# Point mutations in a minibinder against GTP pyrophosphokinase

The target is a Bacillales protein annotated as GTP pyrophosphokinase, or (p)ppGpp synthetase I; the sequence used may represent a single domain.

Target sequence: MTLVEKAITFAAAAHQGQVRKGSNIPYVTHPFTVGMMLQKEGSTEEVIAAGILHDTLEDTEATYEELTKEFGKRVADIVQAVSEKDKSLPWEERKQATIEALPFMTEEALQVIVCDKLHNIRSIRQSAEEAGVNVWERFNRGKKQQHWYYSEVLKKLAPRKAEFKLIEELEREVKQLFAES

Its site is a mostly helical surface with a hydrophobic center and polar edges, engaged by two helices of a 94-residue minibinder.

Starting binder sequence: MTKAEKEKAITEDKLMILLAKRLIIVLQHDVKLFKEAAPHILEELDKLAPGNKPGIMATGIRIKYADDPPTMLKKLKALKAEVEKHLAEVEAMQ

Predicted structure:
């Protein structure tokens, strides 16, 4: 079984019973989509596997040690780098920690987190088209705080645009989502 | 076939192979999860590679064999093998 096939199997089991906020859509469809985005961009097998696994440390009972044993240190390190460290902290503190980490991420971790953020933006836009202004009620914070977060992410990613093509796409789609008269 | 057309074909075949692996693994693991997840997985492929013919065929297989998981699995595996063969043919082109 290939590294990516192992990652698919692991993520399906780890996210069992989880759904995306405000829906009955299985949560695992999100990391699966991140893996497809990475595949399309020509990312390595290890980066694709890390994308599929990227929420397992944050949102499941999976541990860094388990990921290292099953997938190797390189995959586990990428997943750890893109995972929030302490979910008990206030939302703003958790997002600030991510913002501050972005300049120091490896190119591999950067590819995963950019695809993650891009998929999240696309999901919000799709939901807004279906549900209108109610889409923001699904989040711990409203539109203004989400706009702050993504704007700060883009500021930290700006010097790194040459490292990953989708950073420019993320910038365009964030601007499109938050554009208002 | 232009260089750009070849690169696009390779990219789309690799996407479809990865998607087929997911559908096969999820179907073998949990039929209920497959029924809930597969439409969204296939929708994401259409966004990433619009009009991808193997993706359309996978949607048809899912719908046609919804109540026959063993046959669905066989058809999805056969589709994956066909895409793998096409990828090999495209990669061998000059």
């Amino acid at each position: 079984m290939t590294l990516v096939e192992k990652a698919i199997t692991f993520a399906a089991a780890a996210h069992q019973g989880q759904v995306r906020k405000g829906s009955n859509i299985p949560y695992v469809t999100h990391p699966f989509t991140v893996g497809m985005m990475l595949q399309k961009e020509g990312s390595t097998e290890e980066v694709i596997a890390a994308g599929i696994l990227h929420d397992t440390l944050e949102d499941t009972e999976a541990t860094y040690e388990e990921l290292t044993k099953e997938f190797g240190k390189r995959v586990a390190d990428i997943v750890q780098a893109v995972s929030e460290k302490d979910k008990s902290l206030p939302w703003e503190e958790r997002k600030q920690a991510t913002i501050e980490a972005l300049p120091f991420m490896t190119e591999e971790a950067l590819q995963v987190i950019v695809c993650d953020k891009l998929h999240n933006i696309r999901s919000i836009r799709q939901s807004a088209e279906e549900a209108g202004v109610n889409v923001w009620e699904r989040f711990n914070r409203g539109k203004k705080q989400q706009h702050w977060y993504y704007s700060e992410v883009l500021k930290k990613l700006a010097p790194r645009k040459a490292e990953f093509k989708l950073i420019e796409e993320l910038e365009r789609e964030v601007k499109q989502l938050f554009a208002e008269s | 076939m232009t260089k750009a057309e070849k690169e696009k074909a390779i990219t789309e075949d690799k996407l479809m192979i990865l998607l087929a692996k997911r559908l096969i693994i999820v179907l073998q693991h949990d039929v209920k999860l497959f029924k809930e997840a597969a439409p969204h997985i296939l929708e994401e492929l259409d966004k990433l590679a619009p009009g991808n013919k193997p993706g359309i065929m996978a949607t048809g297989i899912r719908i046609k064999y919804a109540d026959d998981p063993p046959t669905m699995l066989k058809k999805l595996k056969a589709l994956k093998a066909e895409v793998e063969k096409h990828l090999a043919e495209v990669e061998a082109m000059q």

Target Ile8, Phe32 and Met36 form the center, bordered by Glu5, Gln39, Lys40, Gln126 and a loop carrying Ile25 and Pro26. Each mutant is made from the best binder so far, the incumbent, and compared with it. All structures and outcomes are computed predictions, and binding has not been measured.

## 1. E36P

The E36P mutant is predicted to lose much of its affinity. Binder Glu36, in helix 2, rests against target Pro26, whereas the mutant cannot be placed reliably on the target. Proline lacks a backbone amide hydrogen and probably disrupts the helix. Glu36 is retained.

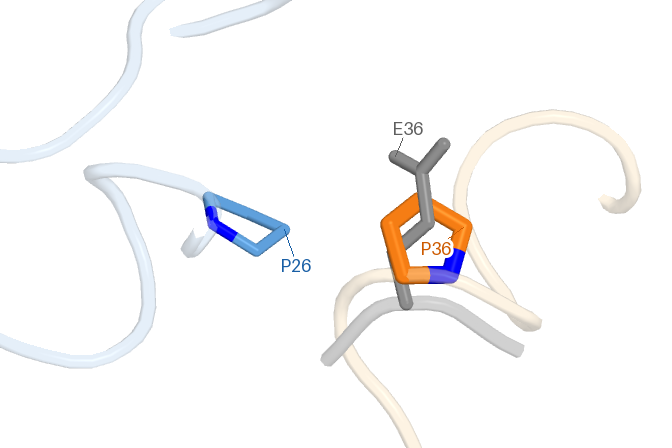
E36P superimposed on the incumbent's pose near target Pro26, with the old side chain gray, the new one orange and the target residue blue. In every panel, a dashed line is a polar contact in that particular model; the text counts only contacts that most of the models share.

## 2. Q28E

Relative to the incumbent, Q28E is predicted to disfavor complex formation. Neither residue at this helix 1 position contacts the target consistently, yet binder Leu15, Leu19 and Leu48 lose their packing against target Gln39, Met36 and Lys40, respectively. The added charge may act indirectly, but the contacts do not show how. Gln28 stays.

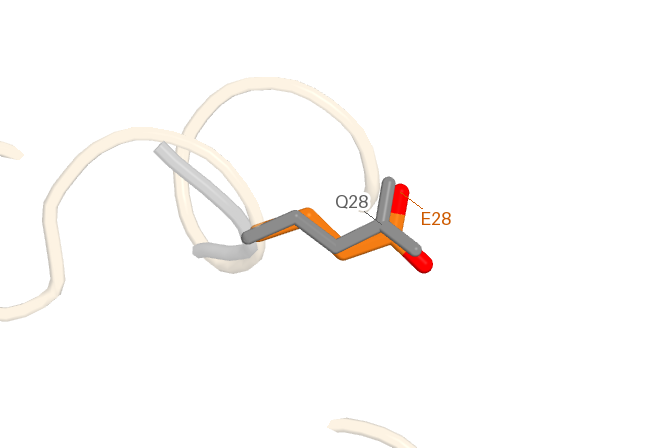
Q28E, with no target residue near enough to be drawn.

## 3. L33Y

When L33Y is modeled, the complex is greatly stabilized. Binder Leu33, in helix 2, lies against target Pro26; tyrosine instead meets target Ala12, Gln16 and Val28 and hydrogen-bonds to the Ala12 backbone. Its long ring and terminal hydroxyl appear to suit a partly polar patch beyond leucine's reach.

Elsewhere, binder His29 gains a hydrogen bond to target Gln16, and binder Glu44 meets target His119. Binder Leu19 and Leu48 lose packing against target Met36 and Lys40, as with Q28E, so those losses need not signal a poorer design. The L33Y mutant becomes the incumbent.

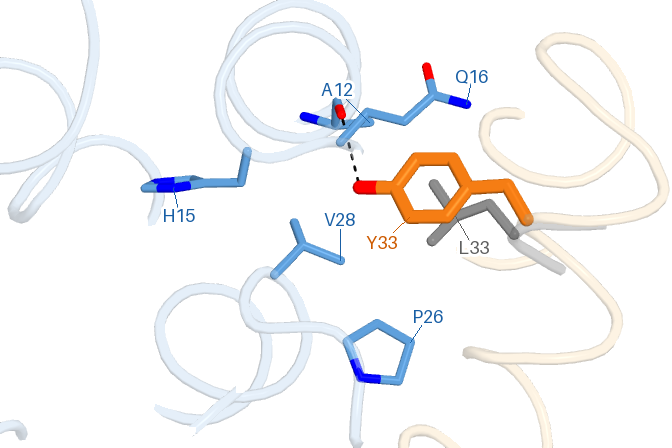
L33Y beside target Ala12, His15, Gln16, Pro26 and Val28.

## 4. L18V

The L18V mutant shows a large drop in predicted affinity. Binder Leu18, in helix 1, spans target Met36 and Gln39, but valine reaches only Gln39. Binder Thr11 and Lys14 also release target Lys40 and Gln39. Valine is shorter and less suited to helices, which may loosen this whole stretch. Leu18 is kept.

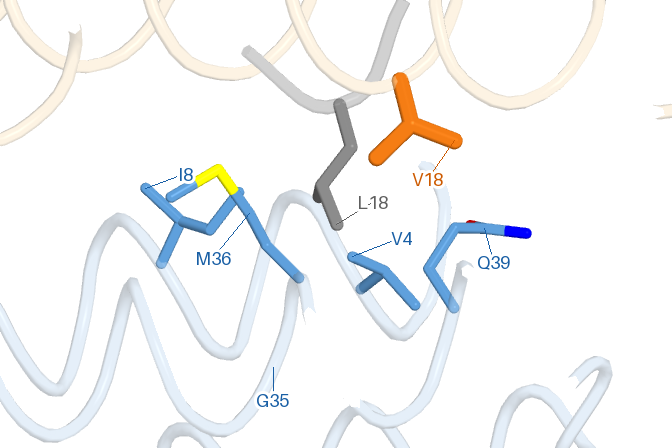
L18V with target Val4, Ile8, Gly35, Met36 and Gln39.

## 5. H29L

Compared with the incumbent, H29L is expected to strongly disfavor complex formation. Binder His29, at the end of helix 1, touches target Ala13 and hydrogen-bonds to target Gln16. The mutant has no dependable bound arrangement. Leucine's side chain cannot supply that hydrogen bond, a plausible cause, and histidine is retained.

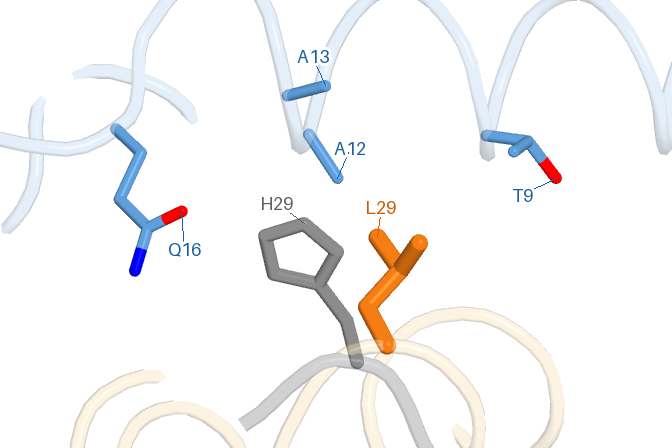
H29L superimposed on the incumbent's pose, with target Thr9, Ala12, Ala13 and Gln16.

## 6. L48A

Modeling L48A markedly destabilizes the complex. Binder Leu48, in helix 2, covers target Met36 and Met37, and its backbone hydrogen-bonds to target Lys40. Alanine holds no persistent contact, and binder Thr11, Lys14 and Leu15 lose packing against target Lys40, Gln39 and Met36, respectively. Leucine's bulk against the methionines seems to help seat both helices, and it stays.

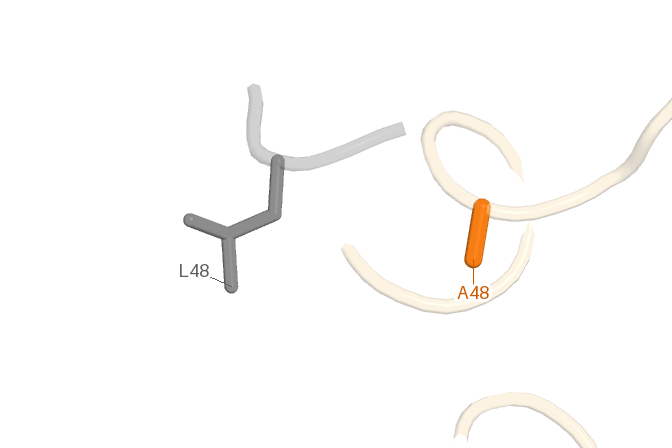
L48A, with the incumbent superimposed on the new pose and no target residue close enough to draw.

## 7. I41M

The I41M mutant is predicted to lose substantial affinity. Both side chains contact target Phe32 from helix 2, so the local contacts do not explain the loss. Farther away, binder Tyr33 loses its hydrogen bond to target Ala12. At target Gln39, binder Leu15 disengages and binder Lys14 trades packing for a backbone hydrogen bond. The more rigid isoleucine may position the helices better, and it is kept.

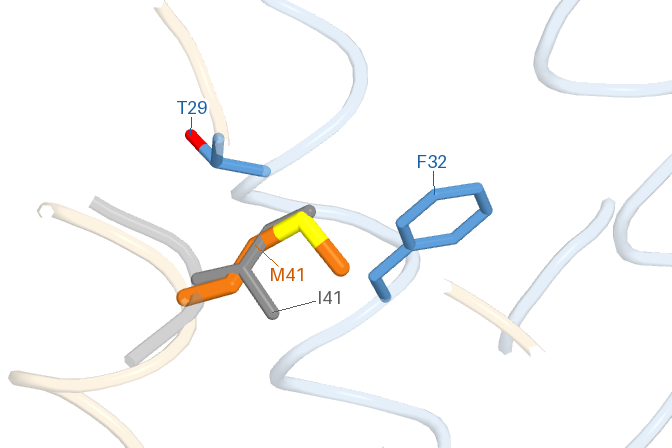
I41M beside target Thr29 and Phe32.

## 8. L18P

Relative to the incumbent, L18P strongly disfavors the modeled complex. The packing of binder Leu18 against target Met36 and Gln39 disappears, and the pose shifts. Binder Thr11, Lys14 and Leu15 lose contacts, while binder Asp13 forms a salt bridge with target Lys40 and binder Met16 meets target Met36 and Lys40. These gains apparently cannot offset the missing leucine and a probable distortion of helix 1. Leu18 again stays.

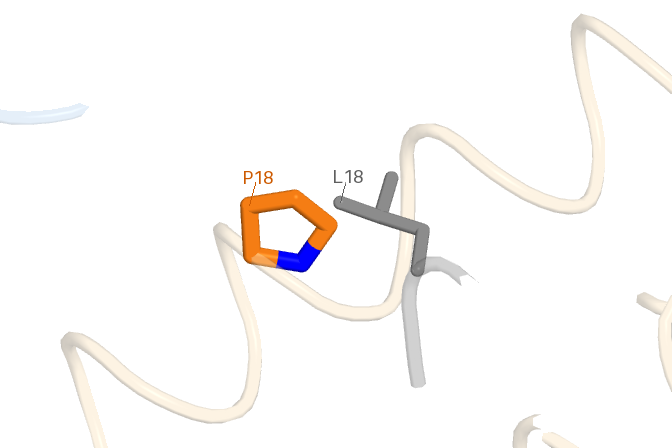
L18P, with the incumbent superimposed on the new pose and no target residue within drawing distance.

## 9. K14E

When K14E is modeled, the complex is severely destabilized. In the incumbent, Lys14 of helix 1 lies along target Gln39; the mutant's placement is uncertain. Glutamate both shortens the side chain and reverses its charge, and either change could be responsible. Lysine is retained.

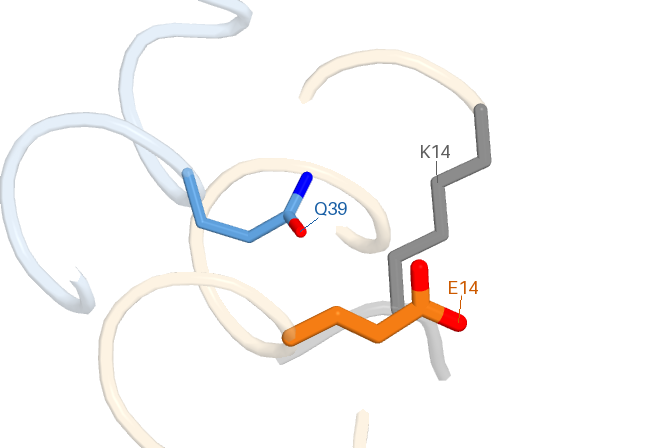
K14E superimposed on the incumbent's pose near target Gln39.

## 10. L45A

The L45A mutant gains predicted affinity. Alanine preserves the contact that leucine makes from helix 2 to target Met36, and binder Asp30 gains a hydrogen bond to target Gln16. A smaller side chain may let the binder settle more favorably around the methionine, although the link to the distant bond is unclear. This mutant, which also carries L33Y, becomes the incumbent.

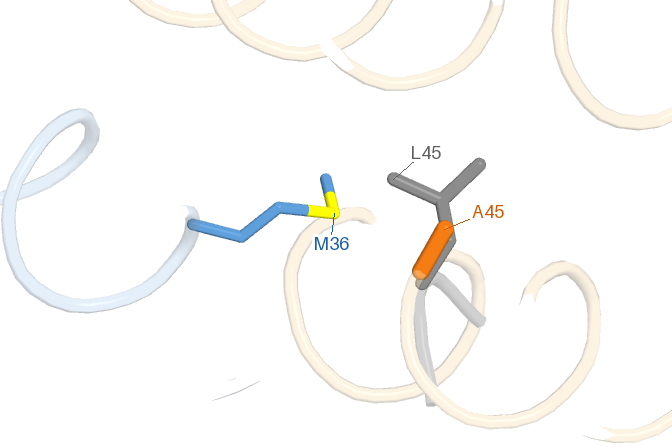
L45A beside target Met36.

## 11. T11S

Compared with the incumbent, T11S is predicted to leave complex formation essentially unaffected. Binder Thr11, in helix 1, leans on target Lys40, which serine only grazes. The packing afforded by threonine's methyl group therefore seems to contribute little. The incumbent keeps Thr11.

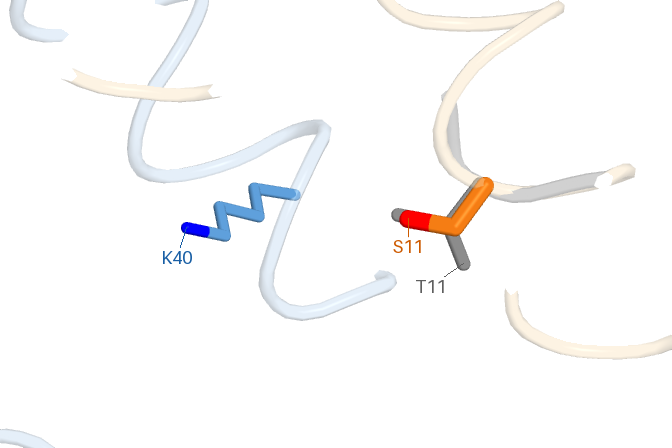
T11S beside target Lys40.

## 12. I25M

With I25M, the modeled complex is much less stable. Binder Ile25, in helix 1, fits against target Glu5, Ile8 and Thr9, and methionine loses the Thr9 contact. Branching near the backbone probably fills this surface better than a flexible, linear chain of similar size. Isoleucine stays.

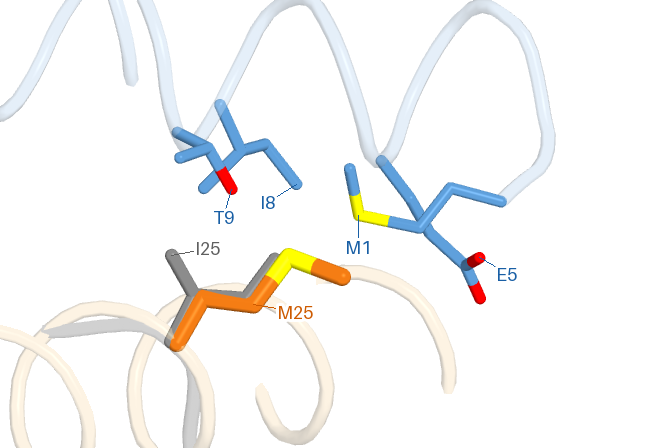
I25M with target Met1, Glu5, Ile8 and Thr9.

## 13. L15V

The L15V mutant roughly keeps its predicted affinity. From helix 1, valine reaches target Met36, Gln39 and Lys40, as leucine does. Preserving the Met36 contact may explain why this substitution is tolerated here but not at binder position 18. With no clear gain, it is not carried forward.

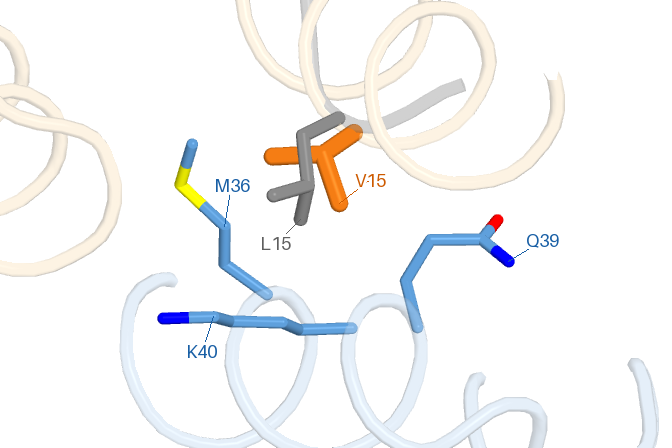
L15V with target Met36, Gln39 and Lys40.

## 14. H40N

Relative to the incumbent, H40N leaves predicted complex formation about the same. Both residues contact target Ile25 and Thr29 from helix 2, and asparagine adds a hydrogen bond to Thr29. Binder Tyr33 and Glu36 gain packing against target Pro26, as does binder Leu48 against target Lys40, while binder Glu44 loses packing against target His119. The changes may be minor or may cancel, so an added hydrogen bond need not improve a design. Binder His40 remains.

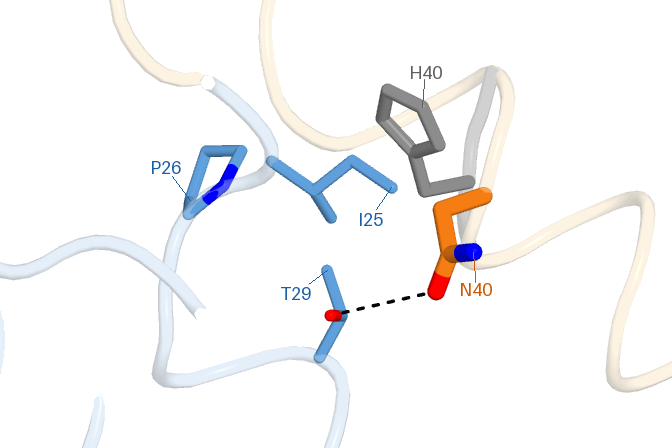
H40N with target Ile25, Pro26 and Thr29.

## 15. R22P

Modeling R22P greatly destabilizes the complex. Binder Arg22, in helix 1, stretches across target Ile8, Phe32 and Met36 and hydrogen-bonds to the Phe32 backbone; proline retains only Ile8. Binder His29 releases target Ala13 and Gln16, and binder Glu44 loses packing against target His119. New packing of binder Ile41 and Leu48 against target Thr29 and Lys40 does not compensate. Lost reach and helix strain probably both contribute, and Arg22 is kept.

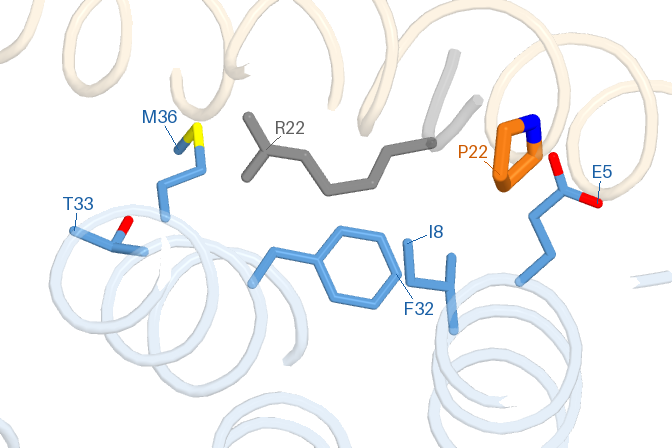
R22P with target Glu5, Ile8, Phe32, Thr33 and Met36.

## 16. D30Q

The D30Q mutant is predicted to bind far more weakly. Binder Asp30, in the loop between helices 1 and 2, hydrogen-bonds to target Gln16, whereas the mutant yields no trustworthy pose. Glutamine can also form hydrogen bonds, so aspartate's shorter length, charge or influence on the turn may be what matters. Asp30 stays.

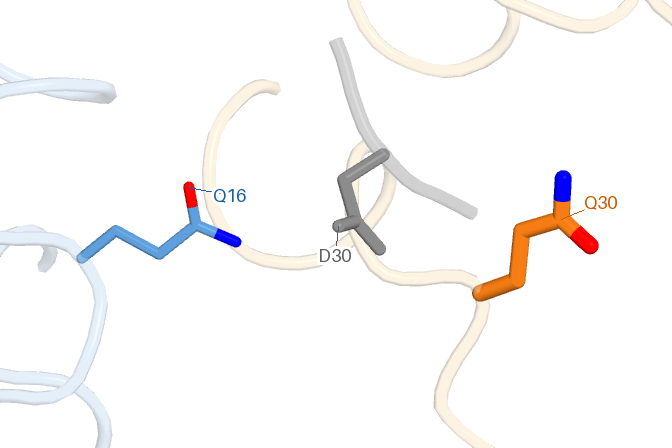
D30Q superimposed on the incumbent's pose near target Gln16.

## Final design and target preferences

The best design is L33Y/L45A, predicted to bind much better than the starting binder, with a confidently modeled interface.

Final binder sequence: MTKAEKEKAITEDKLMILLAKRLIIVLQHDVKYFKEAAPHILEEADKLAPGNKPGIMATGIRIKYADDPPTMLKKLKALKAEVEKHLAEVEAMQ

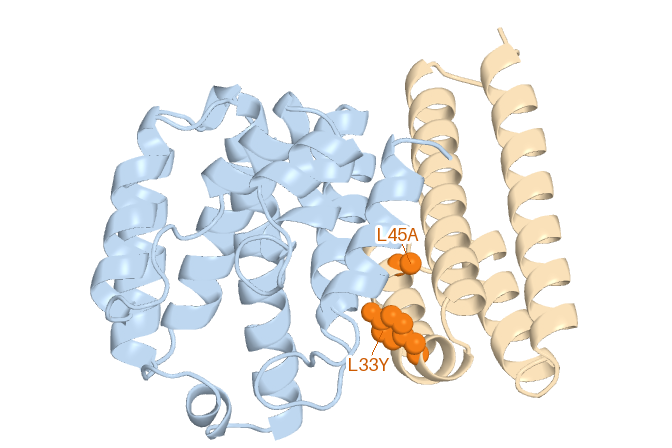
The final complex, with the target pale blue, the binder pale orange and the L33Y/L45A side chains as orange spheres.

The predictions favor a binder that covers target Ile8, Phe32 and Met36 with closely fitted side chains: leucines at binder positions 18 and 48, branched isoleucines at 25 and 41, and a long arginine at 22 that also reaches the target backbone. At binder position 45, small alanine is preferred to leucine.

Around target Ala12 and Gln16, they favor aromatic packing and hydrogen bonding, supplied by binder Tyr33, His29 and Asp30. Binder positions 11, 15 and 40 tolerate serine, valine and asparagine, respectively, without clear benefit.

The changes they disfavor in the binder are proline within the interface helices, shorter side chains at 18 or 48, methionine at 25 or 41, glutamate at 14 or 28, leucine at 29 and glutamine at 30.